Interviewer: The starting design is an 82-residue minibinder against a pentapeptide repeat family protein from Cyanophyceae, possibly a single domain of it.

The target sequence: MNFHLKASAILALLATTAVASNAAATTPNACFLRYLLASRTCPNCRLGSLELSNLDLAEANLQGADLIEANLERTILTGADLSQSYLVGANLRRAQLRGADLSGAYLEGADLRGADLRGADLSSASLYGADLRGADLRDANLTGTDLSFARTWGTRLQGAVRE

The starting binder: MDIEIRERELGGEYIKLVFVGLPVKDENGELKGIFHYAIITAKSPSEIENAPVSLTIKDDDKSVKITMSYEEFINYLNELKK

Modelled complex:
Amino acid sequence: MNFHLKASAILALLATTAVASNAAATTPNACFLRYLLASRTCPNCRLGSLELSNLDLAEANLQGADLIEANLERTILTGADLSQSYLVGANLRRAQLRGADLSGAYLEGADLRGADLRGADLSSASLYGADLRGADLRDANLTGTDLSFARTWGTRLQGAVRE
Amino acid sequence: MDIEIRERELGGEYIKLVFVGLPVKDENGELKGIFHYAIITAKSPSEIENAPVSLTIKDDDKSVKITMSYEEFINYLNELKK
């Protein structure tokens, strides 16, 4: 198999990137956003593709929520319950996730660059292909966590539990 | 090349997720990982192959999002295996 030829084609495609529009992201989930902001409780909610950056959602209950491709950049999620949530492709850059419960969460392809995950519970989560560069995972629970293809340059891991 | 598939019912819709990790070399011969994920949403499992595929391709610095048919996505994956 000629990986060099295919890699060149993929990299050329990425080099010509126009950011794809996110037309489906704009409207269907607004009722759930209003509910979340009013109560900090929105388990199993449909919050996909929403703009949730720079919010204070500390200790929010988001168990099982659909946050696929949501923008959570710089959002405060300290102590939040995100267990079993769907965060595939979500933007969590510089999010504050200290002590958050992310057990069993689906974080495949998520952007966690610079996120603060100290003491977070990521047990049994999937971080397959996630970007963890510069993230702080000190004292995190990573038992059973899938880190395959994750980017970990500059990730802090002192005290993290791994299996 | 590594492929993982997950399927879930969420919010009354059926969602299929396909993840591909591809270790490739750049033009300088340095190893780069190219990560793909595809999201397919349909009303039922039987409608998956008729639904559009939202494919995201990421490397260290850039991402591209492409919408294609399920058949086009399968053909794309088969080309990557060669």

How does it sit?

Designer: Its strands lie across the target's loops, meeting tyrosines such as Tyr86, Tyr106 and Tyr128, a greasy patch at Ile68 and Val88, and scattered charges. All structures and outcomes here are computed, not measured.

Interviewer: The starting design is our baseline, and changes are always to the binder. What about histidine in place of Phe19, with proline in place of Glu79?

Designer: The predicted effect is negative. Phe19 rests against the target's Val88, Glu108 and Tyr128, while Glu79 sits in a helix without lasting target contact. The variant cannot be placed reliably. A more polar ring could weaken the packing, or proline could disrupt the helix.

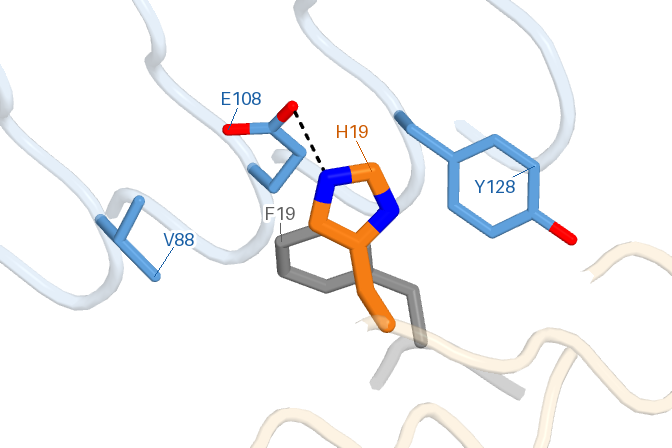
Histidine (orange) in place of Phe19 (gray), with target residues Val88, Glu108 and Tyr128 in blue. In every panel, a dashed line is a polar contact in that particular model; the description keeps to bonds found in a majority of the models.

Interviewer: And arginine in place of Phe35, with methionine in place of Asp61?

Designer: That design is less likely to bind, by the model. Phe35, on the third strand, covers the target's Glu108, Gly109, Tyr128 and Gly129, while Asp61, in a loop, grazes its Arg133. No dependable pose emerges. Glycines leave a flat surface that plausibly suits a ring, though either change could be responsible.

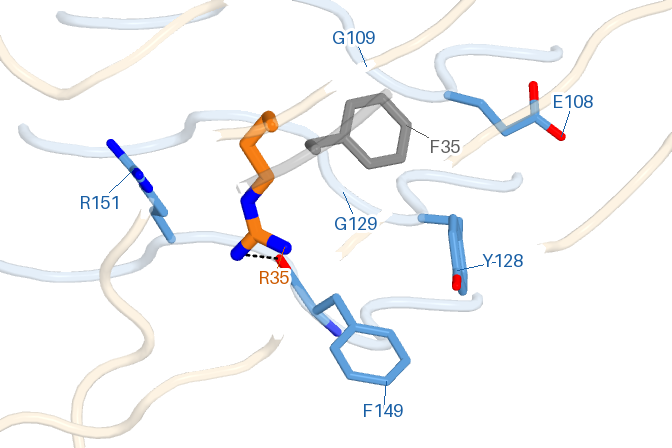
Arginine in place of Phe35, with target residues including Glu108, Gly109, Tyr128 and Gly129.

Interviewer: What does isoleucine in place of Gly21 do?

Designer: The predicted effect is neutral. Gly21, on the second strand, makes a backbone hydrogen bond to the target's Tyr128. Isoleucine trades that for contact with the target's Phe149, and the binder's Asp2 loses some hold on Tyr128. Gains and losses may cancel.

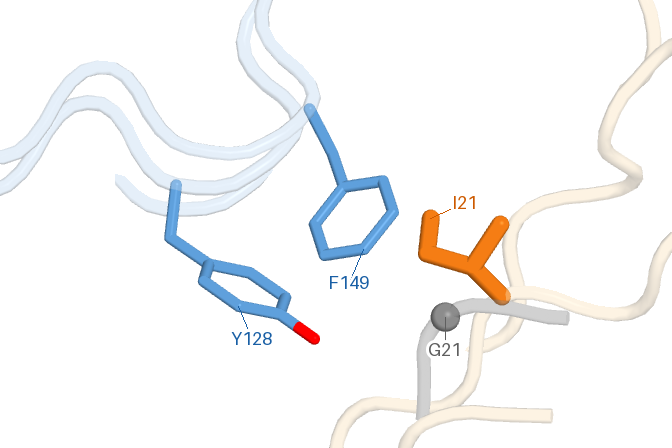
Isoleucine in place of Gly21, beside target Tyr128 and Phe149.

Interviewer: Aspartate in place of Glu72?

Designer: The prediction hardly moves. This helix position keeps its charge, and neither side chain consistently reaches the target.

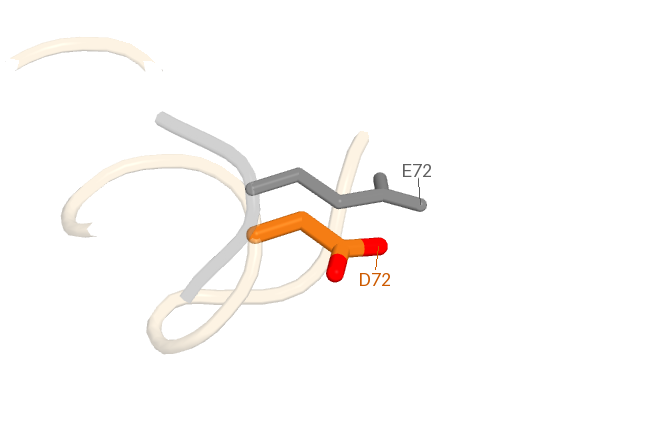
Aspartate in place of Glu72, with no target residue near enough to draw.

Interviewer: How does a round with asparagine in place of Phe35 and tryptophan in place of Lys62 go?

Designer: By the model, binding becomes less likely. The Phe35 ring is gone, as is Lys62, which lies against the target's Leu14 and Ala15, and the placement becomes uncertain. Both Phe35 replacements fare poorly, suggesting the ring matters, but neither comes alone.

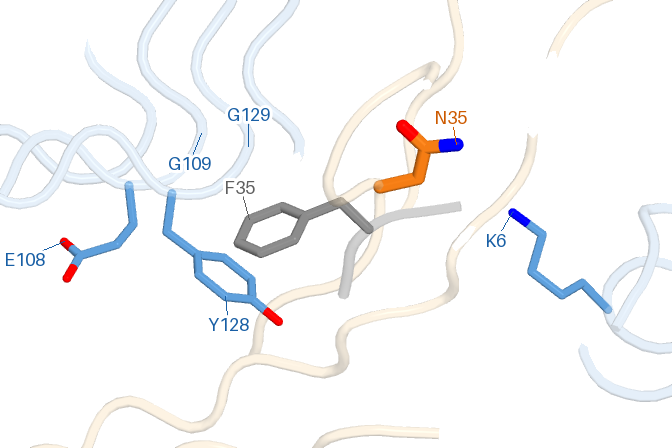
Asparagine in place of Phe35, with target residues including Glu108, Gly109, Tyr128 and Gly129.

Interviewer: What about valine in place of Ile39?

Designer: It is about as likely to bind, by the model. On the third strand, Ile39 leans on the target's Glu69, whereas the shorter valine only brushes its Ile68. That contact seems dispensable.

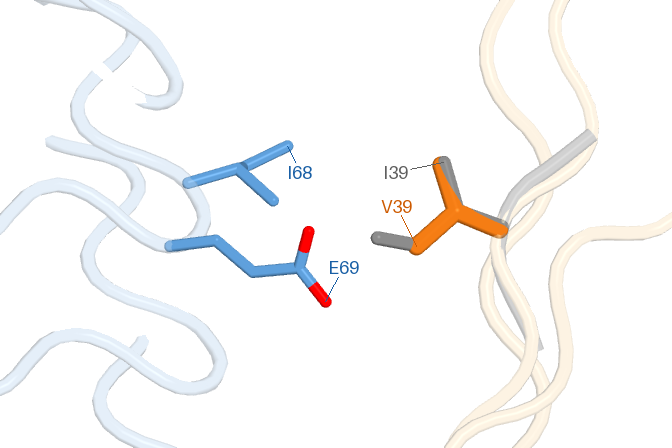
Valine in place of Ile39, near target Ile68 and Glu69.

Interviewer: And valine in place of Ile39 together with asparagine in place of Lys82?

Designer: Again, the predicted effect is neutral. Valine sits as before. The terminal asparagine adds a backbone hydrogen bond to the target's Lys6, while the binder's Leu10 leaves the target's Tyr86. The starting design remains the baseline.

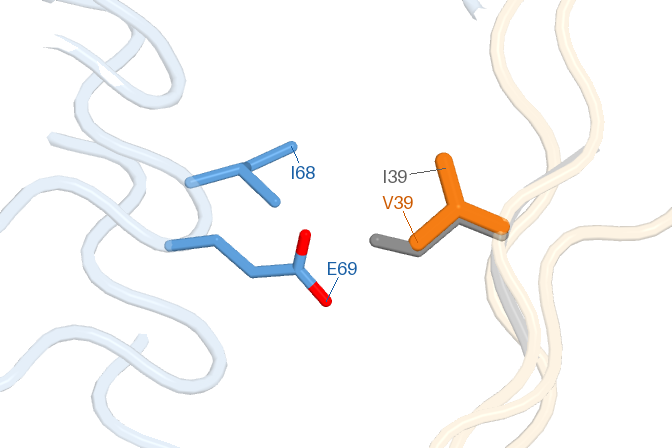
Valine in place of Ile39, alongside target Ile68 and Glu69.

Interviewer: What follows from phenylalanine in place of Leu17, with lysine in place of Pro23?

Designer: The predicted effect is positive, and both join the baseline. On the second strand, Leu17 scarcely reaches the target's Val88, but phenylalanine settles against both Ile68 and Val88. Lysine touches the target's Phe149 less than proline does. Fuller cover of the greasy patch is a plausible cause, although lysine may also suit a strand better, and the two aren't separated.

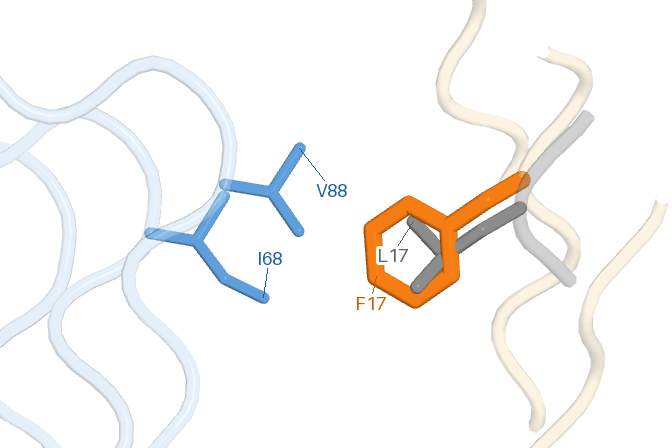
Phenylalanine in place of Leu17, with target Ile68 and Val88.

Interviewer: Glutamate in place of Asp60?

Designer: The predicted effect is negligible. This loop residue's salt bridge moves from the target's Arg151 to its Arg133, with backbone hydrogen bonds to both. Either acid apparently finds a partner.

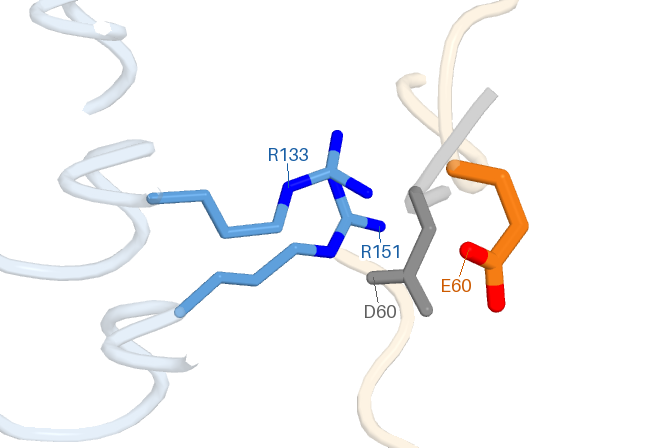
Glutamate in place of Asp60, by target Arg133 and Arg151, with the old binder overlaid on the new pose.

Interviewer: How about serine in place of Glu13, plus leucine in place of Tyr37?

Designer: Binding is neither more nor less likely, by the model. Serine gives up a salt bridge to the target's Arg46. Tyr37 hydrogen-bonds to the target's Glu69 and touches its Val88 and Gly89, while leucine keeps only Val88. The contacts don't explain why those losses cost so little.

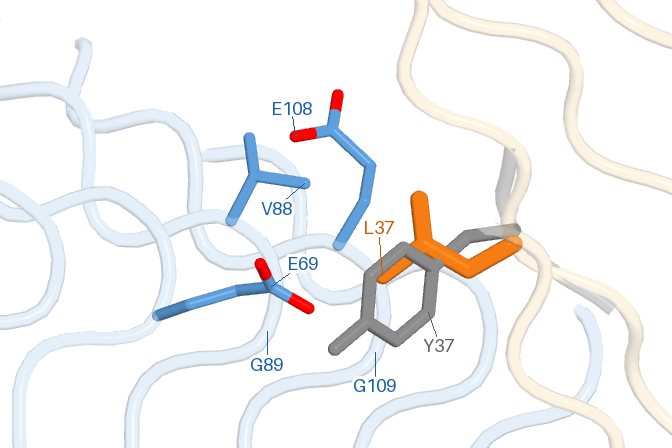
Leucine in place of Tyr37, with target residues including Glu69, Val88 and Gly89.

Interviewer: Asparagine in place of Asp2?

Designer: The prediction holds level. At the start of the first strand, asparagine keeps the hydrogen bonds to the target's Tyr128 and the contact with its Phe149, so the charge looks unnecessary.

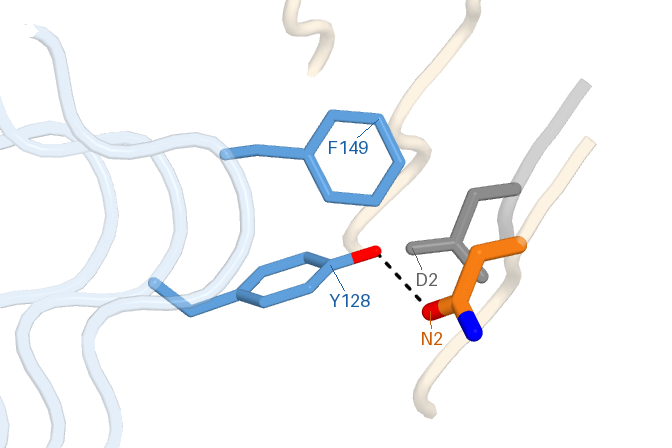
Asparagine in place of Asp2, beside target Tyr128 and Phe149.

Interviewer: What about valine in place of Gly21, with glycine in place of Lys62?

Designer: This pair has a negative predicted effect. Valine presses on the target's Tyr128 and Phe149, which glycine only skims in this baseline, and position 62 loses its faint contact. The binder shifts, forming new salt bridges, but its Asp2 loses the hydrogen bonds to Tyr128. Crowding is possible, as is a strand loosened by the new glycine.

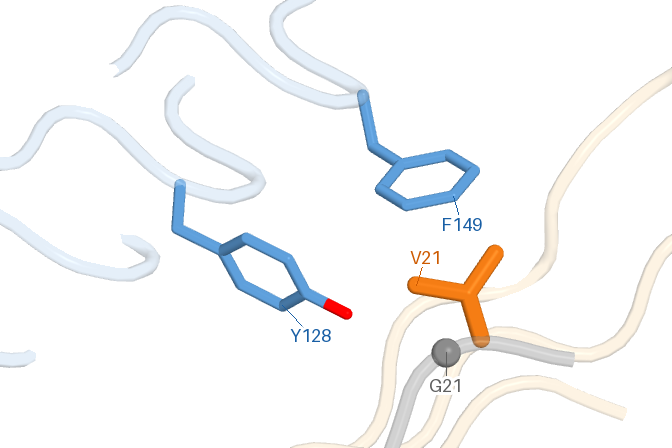
Valine in place of Gly21, with target Tyr128 and Phe149.

Interviewer: Glutamine in place of Lys82?

Designer: The predicted effect is neutral. In this baseline, Lys82 makes a backbone hydrogen bond to the target's Lys6. Glutamine has no lasting contact, so the binder's tail seems to contribute little.

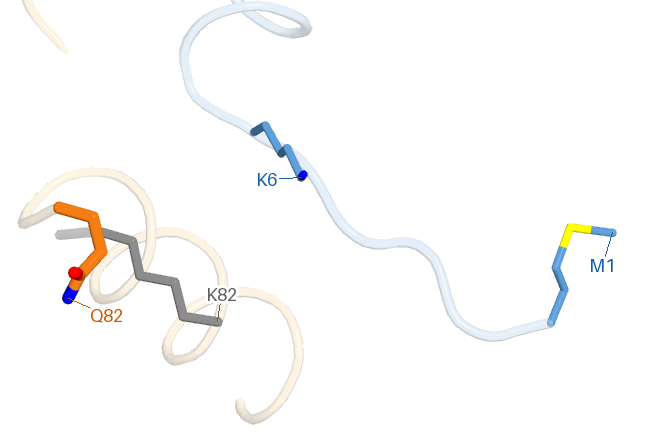
Glutamine in place of Lys82, near target Met1 and Lys6.

Interviewer: And arginine in place of Glu4?

Designer: The design is more likely to bind, by the model, and becomes the baseline. Glu4, on the first strand, puts a negative charge near the target's Asp146. Arginine keeps the contact with the target's Tyr128, forms a salt bridge with Asp146 and hydrogen-bonds to its Ser148, as the pose adjusts. Turning repulsion into attraction probably explains the gain.

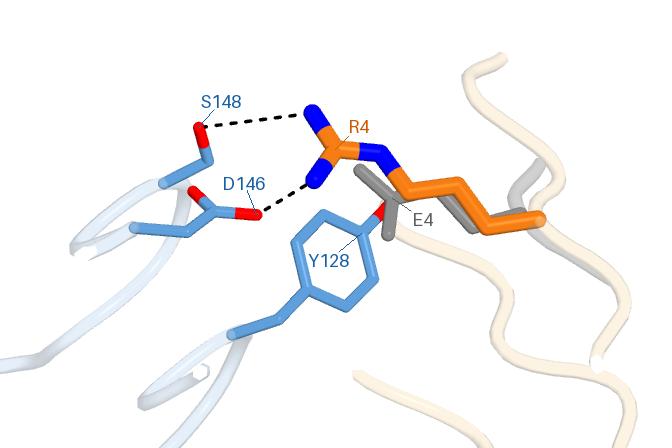
Arginine in place of Glu4, with target Tyr128, Asp146 and Ser148.

Interviewer: What does isoleucine in place of Gly21 do on this baseline?

Designer: Here the predicted effect is negative. Isoleucine exchanges the backbone hydrogen bond to the target's Tyr128 for packing against Tyr128 and Phe149. The binder moves, and the salt bridges of its Asp60 and Asp61 rearrange. Since the same change is neutral earlier, the current pose may have less room for bulk.

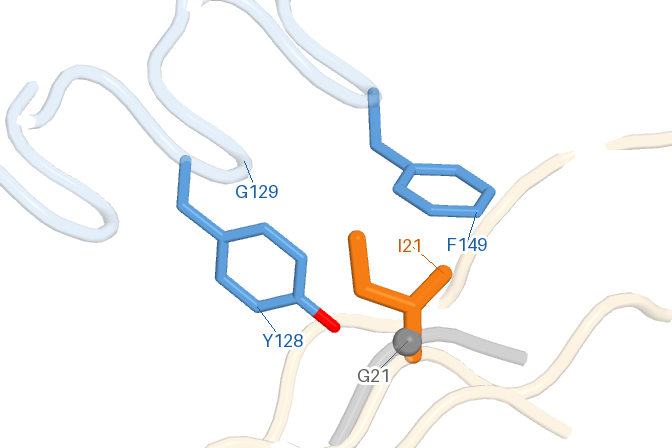
Isoleucine in place of Gly21, by target Tyr128, Gly129 and Phe149, with the old binder overlaid on the new pose.

Interviewer: Glycine in place of Asp2?

Designer: It is about equally likely to bind, by the model. The side-chain contacts with the target's Tyr128 and Phe149 vanish, and the pose shifts, costing the binder's Asp61 its salt bridges. The backbone hydrogen bond to Tyr128 survives, and the side chain seems optional.

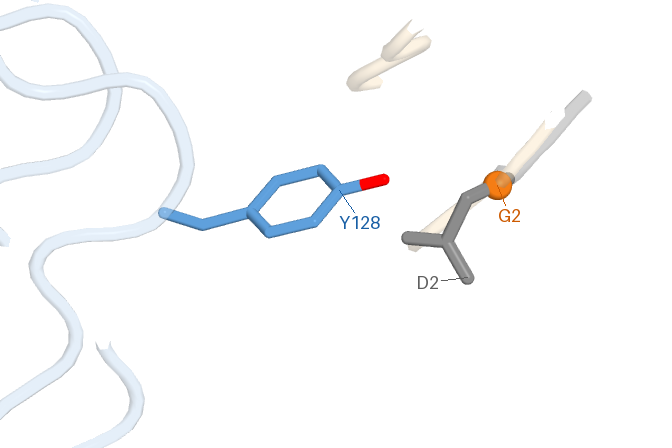
Glycine in place of Asp2, near target Tyr128, with the old binder overlaid on the new pose.

Interviewer: What about asparagine in place of Arg4, with alanine in place of Gly11?

Designer: The model makes that design less likely to bind. Asparagine loses the bonds to the target's Asp146 and Ser148 and hardly reaches its Tyr128. In a loop, alanine replaces a backbone hydrogen bond to the target's Arg46 with simple contact, and the pose moves. Losing arginine fits the earlier gain, but alanine may contribute.

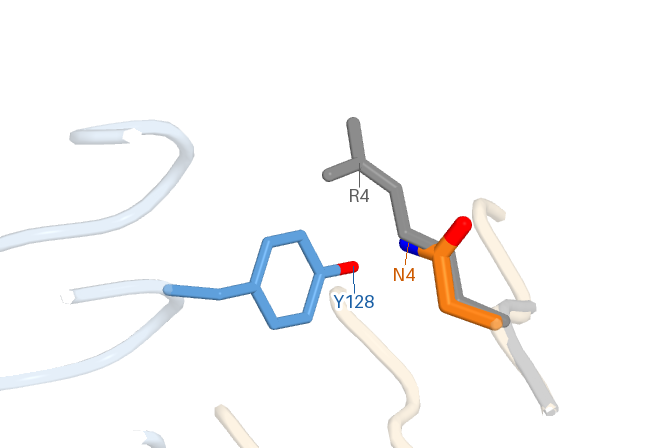
Asparagine in place of Arg4, near target Tyr128, with the old binder overlaid on the new pose.

Interviewer: And methionine in place of Arg6?

Designer: The predicted effect is positive, so it is carried forward. On the first strand, Arg6 lies against the target's Tyr106 and forms a salt bridge with its Glu108. Methionine keeps only the tyrosine contact, while the binder's Lys58 gains contact with the target's Gly109. Perhaps an uncharged, greasy chain suits that ring better, since burying a charge is costly, but the contacts don't settle it.

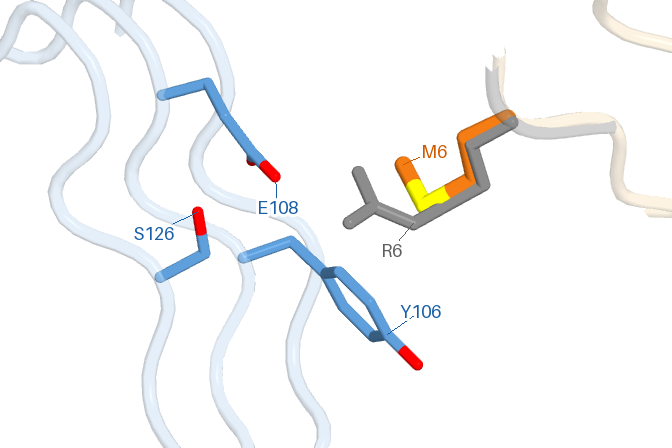
Methionine in place of Arg6, with target Tyr106, Glu108 and Ser126.

Interviewer: Which design comes out best overall?

Designer: The one with Arg4, Met6, Phe17 and Lys23. By the model, it is far more likely to bind than the start, and its interface is confidently predicted.

Its sequence: MDIRIMERELGGEYIKFVFVGLKVKDENGELKGIFHYAIITAKSPSEIENAPVSLTIKDDDKSVKITMSYEEFINYLNELKK

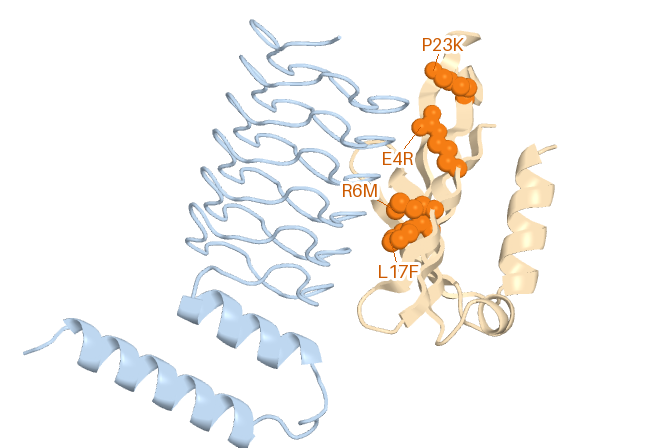
The whole final complex, target pale blue and binder pale orange, with side chains that differ from the start as orange spheres.

Interviewer: So what does this target want from a binder?

Designer: The predictions favor a long, positive side chain at binder position 4, facing the target's Asp146, and a hydrophobic one at 6, against its Tyr106. They favor aromatic rings at 17, over the target's Ile68 and Val88, and at 19 and 35, around its Glu108 and Tyr128, though the evidence for those rings comes from paired changes. Glycine is safest at 21, and either acid serves at 60, near the target's arginines. Positions 2, 39, 72 and 82 tolerate the changes tried. The predictions argue against an acid at 4, bulk at 21 and, more tentatively, polar replacements for the central rings.